Interviewer: The target is the general stress protein FMN-binding split barrel domain-containing protein from Tersicoccus.

Target sequence: MSQASQSDDSAKIIELMRKDHTVMVSTVLESGSIQSRPMTVQKVEGDGTLWFFARDNGPFAEQLSAHPQVNVAFAGSGHWVSLAGSARLEHSRTRIDELWDSATDAFFPDGKQTPGLTLIAVSPDSAEYWDQPGGGAGALLNFVKAKVTGATYDGGNRGSTEL

Starting binder: MTERERKLEAAKEKYMLGKIILKQMAIFLAMHANPKSPKSVLADLPSPDHAEEAIAKGKRMMREGIEEMKALS

Backbone model:
Amino acid sequence: MSQASQSDDSAKIIELMRKDHTVMVSTVLESGSIQSRPMTVQKVEGDGTLWFFARDNGPFAEQLSAHPQVNVAFAGSGHWVSLAGSARLEHSRTRIDELWDSATDAFFPDGKQTPGLTLIAVSPDSAEYWDQPGGGAGALLNFVKAKVTGATYDGGNRGSTEL
Amino acid sequence: MTERERKLEAAKEKYMLGKIILKQMAIFLAMHANPKSPKSVLADLPSPDHAEEAIAKGKRMMREGIEEMKALS
Repeated sequence: MSQASQSDDSAKIIELMRKDHTVMVSTVLESGSIQSRPMTVQKVEGDGTLWFFARDNGPFAEQLSAHPQVNVAFAGSGHWVSLAGSARLEHSRTRIDELWDSATDAFFPDGKQTPGLTLIAVSPDSAEYWDQPGGGAGALLNFVKAKVTGATYDGGNRGSTEL
Repeated sequence: MTERERKLEAAKEKYMLGKIILKQMAIFLAMHANPKSPKSVLADLPSPDHAEEAIAKGKRMMREGIEEMKALS
């Protein structure tokens, strides 16, 4: 598999993820069960890192601290992305300020001083996508599927090892 | 980018952010109303009252975004 081919698939996955703002985030509970909830993606970085606002003092943060592996599912109109990654809490006031916008004000009425306010960063491990141009009920499905792993999501500086 | 182009982009962004707010808060209200929603998931959501307040704000943002785009056309 050539480096250019994986770079094209990485760019495609980033493009698709930026089309959807509401996604399903799946976490692992202490029981081993999977729990999912809809969340708003605040930003999709060029290296595939996903950013979400959250609080560090609720069940979601507790689940991530115990089991950082997550899935983020994008289900748009005629496209889907399944991203497997690792979540971490990010308390940087600089990053919070950079990502804060008018929508965030609506989600957090106390503003940037919301108790426990944090970011969640999801670093991608791998992603798969399906793209169905011309979809809809009764149409033939023409899927473009690819999987991208490892260094392609790193944004280049860690290189392209073992993809 | 010209000043007009920057203002147009800001107006479009305001409109889009308002739509995102409406969609997400409507989902949260539906989750609160669904008796099968897990308690641990609901605990991380804004309250129903906060969601309604945010919907009102999202509607204002959409209206303002449209008005600003029209003013720049």

Designer: All the structures and binding effects here come from computation, not measurement.

Interviewer: What's the binding verdict on D44L in the binder?

Designer: Unfavorable: predicted binding is far weaker. D44, in the second helix, lies against target F60 and hydrogen-bonds to its backbone. Leucine cannot make that bond, which may be why the variant has no reliable placement on the target.

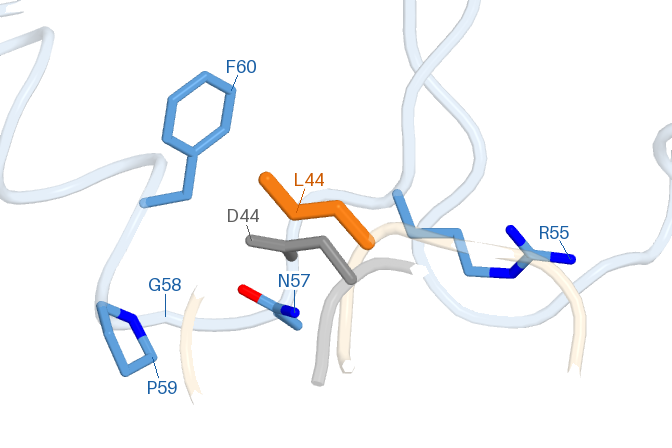
D44L near target P59 and F60, with the old side chain gray, the new one orange and target residues blue. Throughout, dashed lines are the polar contacts of just the one model drawn; the text follows the consensus of the predictions, so the two can differ.

Interviewer: Is D44W+A54W worse at binding than its parent, the best design so far?

Designer: Yes, it is predicted to be far worse, with no trustworthy pose. Tryptophan cannot reproduce aspartate's bond to target F60, and it may be too bulky where A54, in the third helix, meets target A106. Either change could be responsible.

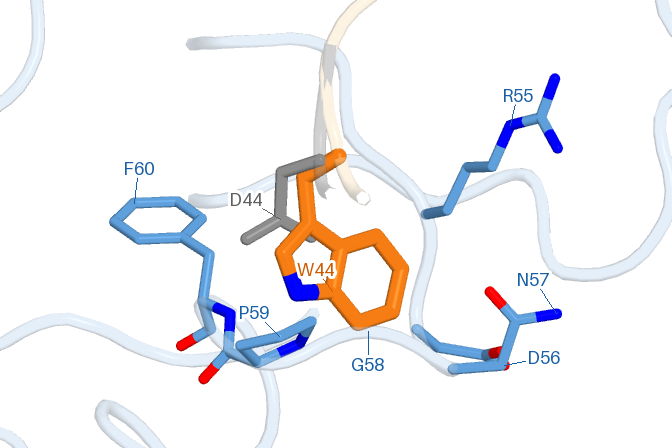
D44W laid onto the parent's pose, near target P59 and F60.

Interviewer: Can S40T+M61L be regarded as beneficial for engaging the target?

Designer: No, it is modelled as detrimental. In the parent, S40 hydrogen-bonds to target Q35 and touches target P59, while binder M61 only grazes target S102. The variant's placement is too uncertain to reveal the cause.

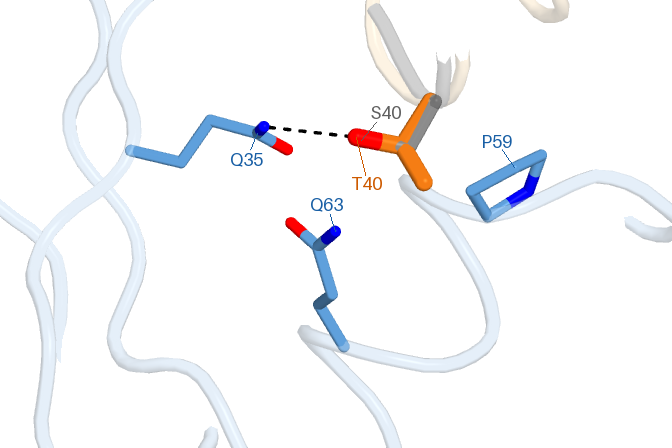
S40T beside target Q35, P59 and Q63.

Interviewer: Is binding preserved with M16R?

Designer: No, predicted binding is reduced. M16, in the first helix, has no lasting target contact, and the variant docks without confidence, so the contacts offer no explanation.

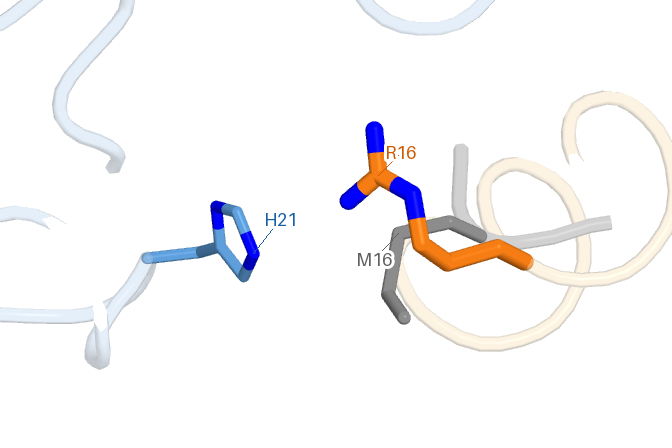
M16R beside target H21.

Interviewer: What's the verdict on M16R+Q24M?

Designer: Favorable: predicted binding is stronger, and this becomes the parent. Binder Q24 hydrogen-bonds to target T22 and T40 and touches target F107. Methionine gives up those bonds and nestles among target T22, P38, M39 and F107. Binder R16 now meets target H21, and binder F28 reaches target F107. Since M16R alone does harm, Q24M probably drives the gain, its long nonpolar side chain suiting this largely hydrophobic patch.

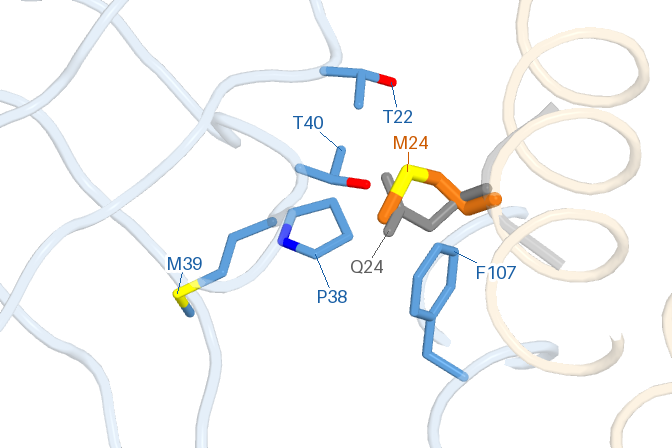
Q24M among target T22, P38, M39, T40 and F107.

Interviewer: Is the I20F variant worse than this parent?

Designer: Yes, it is computed to be worse. Binder I20 rests on target H21, and phenylalanine also reaches target T40 and F107. However, binder M24 loses target P38 and M39. The ring may crowd its neighbor one helical turn away, outweighing a new contact between binder V41 and target R37.

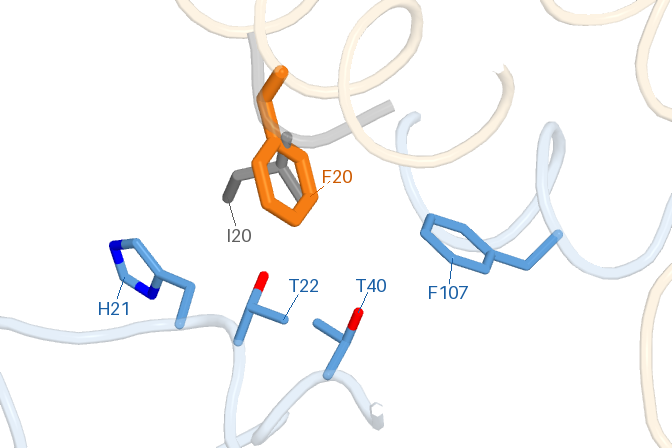
I20F near target H21, T40 and F107.

Interviewer: Can I21K+K23E be considered beneficial?

Designer: No, it is predicted to be highly detrimental. Binder I21 covers target A103 and A106. Lysine keeps the latter contact, adding a salt bridge to target D105 and a hydrogen bond to target S102's backbone. Yet binder K57 loses its own bond to that backbone, E23 lacks K23's contact with target T22, and binder D44 stops resting against target F60. The new polar contacts may not repay partly burying a charge, though neither change is isolated.

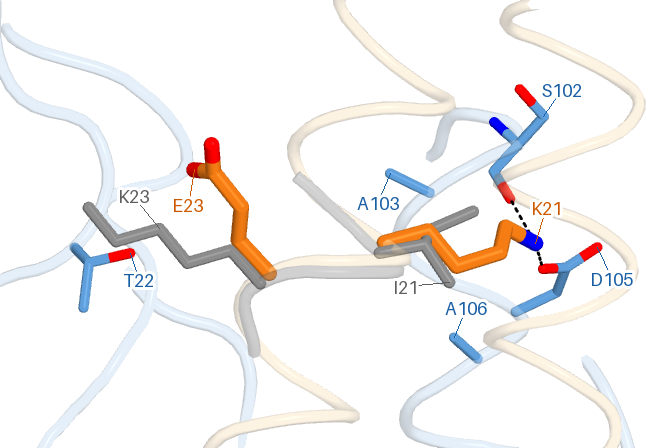
I21K+K23E with target T22, S102, A103, D105 and A106.

Interviewer: Does S40H+A54W preserve binding?

Designer: No, predicted binding falls sharply, and no dependable pose emerges. Large rings replace two small binder residues, S40 against target Q35 and P59, and A54 against target A106. Crowding at either site is plausible.

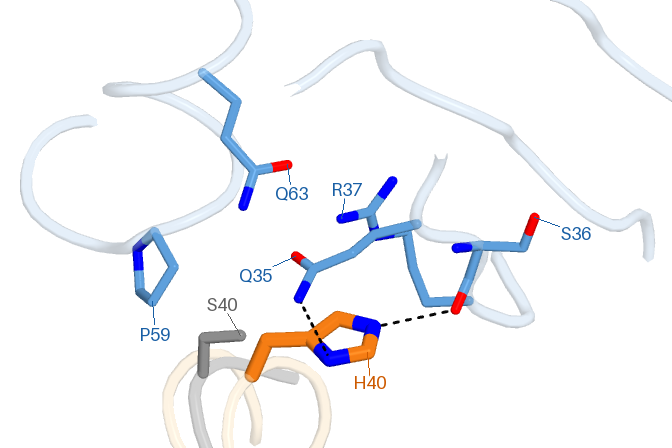
S40H near target Q35, R37 and P59.

Interviewer: What's the binding verdict on H50N?

Designer: Favorable: modelled binding is stronger, and the change is kept. H50, in the third helix, touches target P109 and hydrogen-bonds to target A106's backbone. Asparagine retains only the P109 contact. Binder P46 now meets target F107, and binder K57 and M61 settle against target S102, while binder L17 and A54 draw away from target A103 and A106, respectively. The smaller side chain may let the helix seat better.

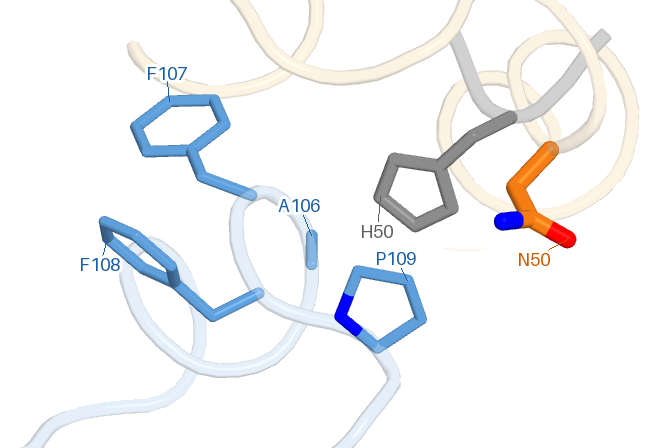
H50N beside target A106, F107 and P109.

Interviewer: Does L17P+V41L bind worse than the parent?

Designer: Yes, it is expected to. Binder position 17 shifts from target D101 to A103, and leucine at 41 adds target R37 to valine's contact with target Q35. Binder R16 loses a hydrogen bond to target H21, and binder K57 no longer leans on target S102. Proline may distort the first helix, although V41L could contribute.

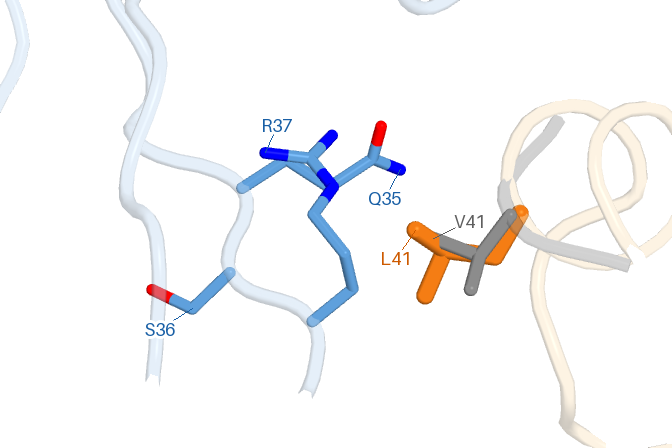
V41L beside target Q35, S36 and R37.

Interviewer: Is R16M+K57E beneficial for engagement?

Designer: No, it is computed to be detrimental. Methionine still touches target H21 but lacks arginine's hydrogen bond. Binder K57 lies against target S102, bonds to its backbone and forms a salt bridge with target D105. Glutamate loses all of this and may be repelled by that aspartate. Both losses could matter.

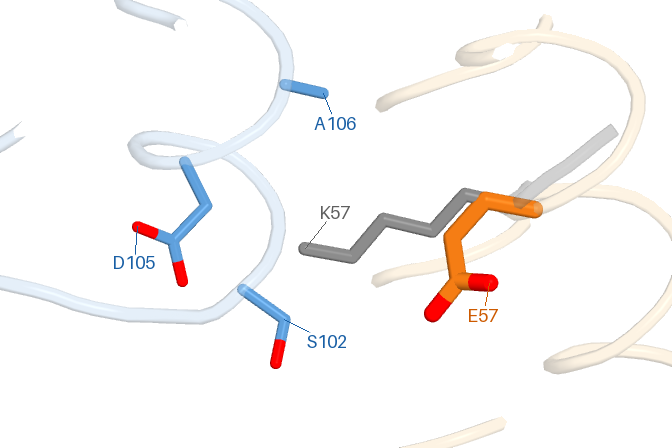
K57E near target S102, D105 and A106.

Interviewer: Is binding preserved with P38T in the binder?

Designer: No, it is predicted to drop. This loop position only brushes target Q35 with either side chain, so the contacts don't account for it. Proline's rigidity may help shape the loop.

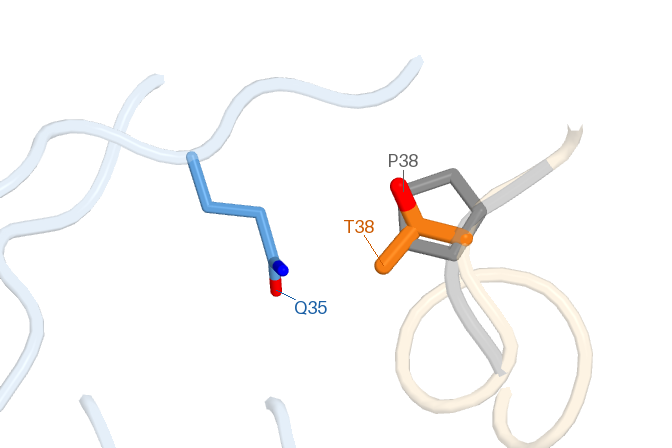
Binder P38T near target Q35.

Interviewer: What's the verdict on K23S+A54S?

Designer: Unfavorable: computed binding is weaker. Binder A54 now only skims target A106, and serine adds a hydrogen bond to that residue's backbone. Serine at 23, however, loses lysine's contact with target T22. That loss, or serine's lower helix preference, may outweigh the new bond.

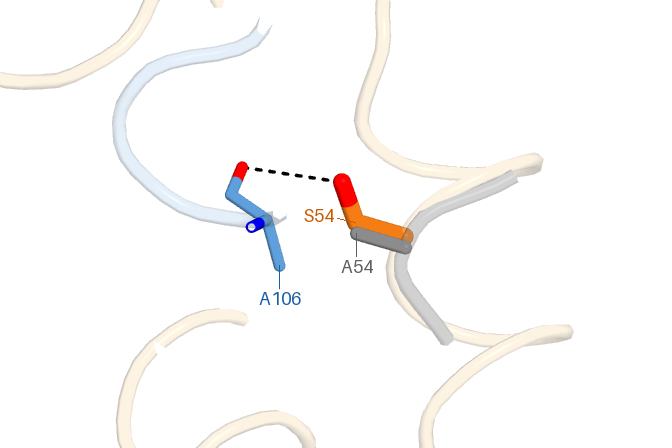
A54S beside target A106.

Interviewer: Is M24F+F28T worse at binding than the parent?

Designer: No, it is predicted to be better, and both changes carry forward. Like methionine, F24 contacts target T22, P38, M39 and F107. Threonine gives up F28's contact with target F107, while binder V41 gains target R37. A rigid ring at 24 may fill the patch more snugly, but the credit belongs to the pair.

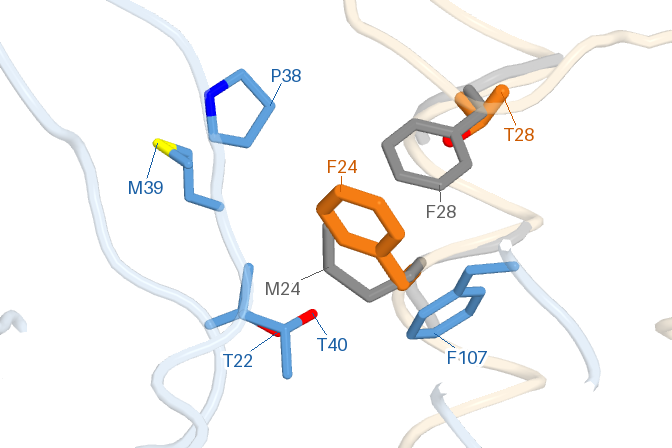
M24F+F28T with target T22, P38, M39 and F107.

Interviewer: Can I21L+F24L be regarded as beneficial?

Designer: No, it is modelled as severely detrimental, leaving the pose unresolved. In the parent, I21 sits on target A103 and A106, and F24 spans the patch beside target F107. Leucine is also hydrophobic, so shape and reach probably matter at one or both positions.

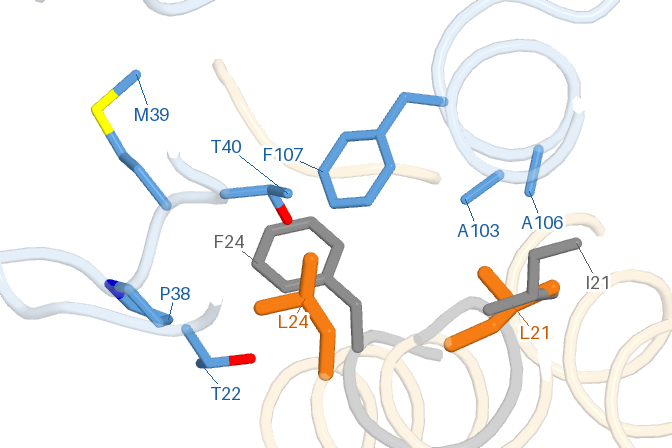
I21L+F24L near target T22, P38, A103, A106 and F107.

Interviewer: Is binding preserved in I21V+A54G?

Designer: No, predicted binding is reduced. Valine keeps isoleucine's contacts and adds target F107, while glycine loses alanine's faint touch on target A106. Binder K57 gains target A106 but loses its bond to target S102. Binder F24 also leaves target T22, and binder P46 leaves target F107. The smaller side chains may shift how the helices sit.

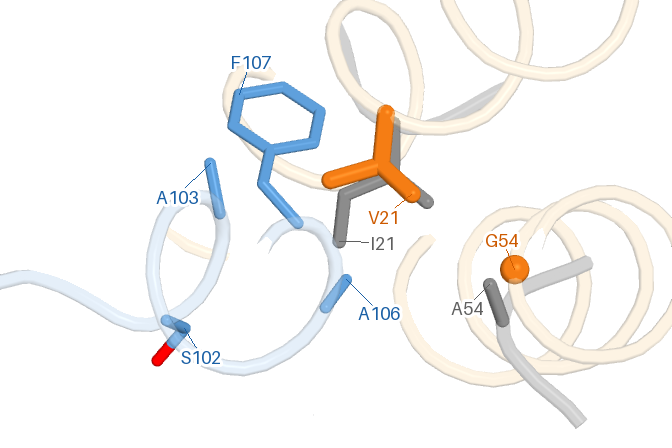
I21V+A54G near target S102, A103, A106 and F107.

Interviewer: Which design comes out best overall?

Designer: The one carrying M16R+Q24F+F28T+H50N relative to the start. It is predicted to bind far better, with a confidently modelled interface.

Final binder: MTERERKLEAAKEKYRLGKIILKFMAITLAMHANPKSPKSVLADLPSPDNAEEAIAKGKRMMREGIEEMKALS

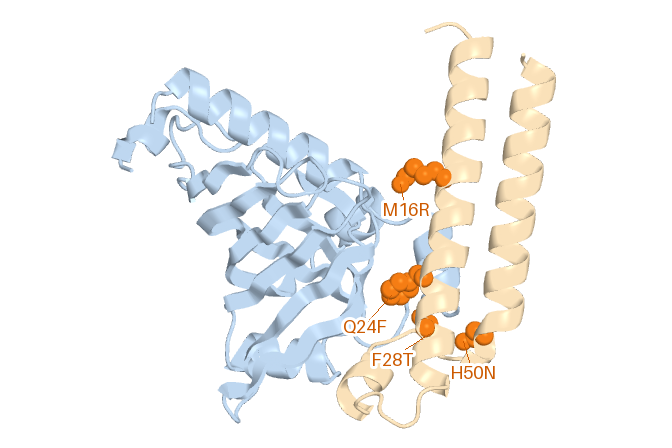
The whole final complex, with the target pale blue, the binder pale orange and side chains that differ from the start as orange spheres.

Interviewer: What does this target want from a binder?

Designer: The predictions favor a closely fitted nonpolar face on the first helix. Position 24 does best as phenylalanine, paired with T28, against target T22, P38, M39 and F107. Around it, binder I20 meets target H21 and F107, binder I21 covers target A103 and A106, and binder I27 and M31 cover target P38.

They also favor keeping the surrounding polar anchors: binder S40 to target Q35, binder D44 to target F60's backbone, and binder K57 to target S102's backbone. Asparagine is preferred over histidine at binder position 50, and proline over threonine at 38.

In the binder, they disfavor a hydrophobic replacement for D44 and phenylalanine at 20. With less certainty, because the changes come in pairs, they disfavor proline at 17, an acid at 57, and replacing I21, K23, S40 or A54. An added contact tends not to improve predicted binding when established ones are lost with it.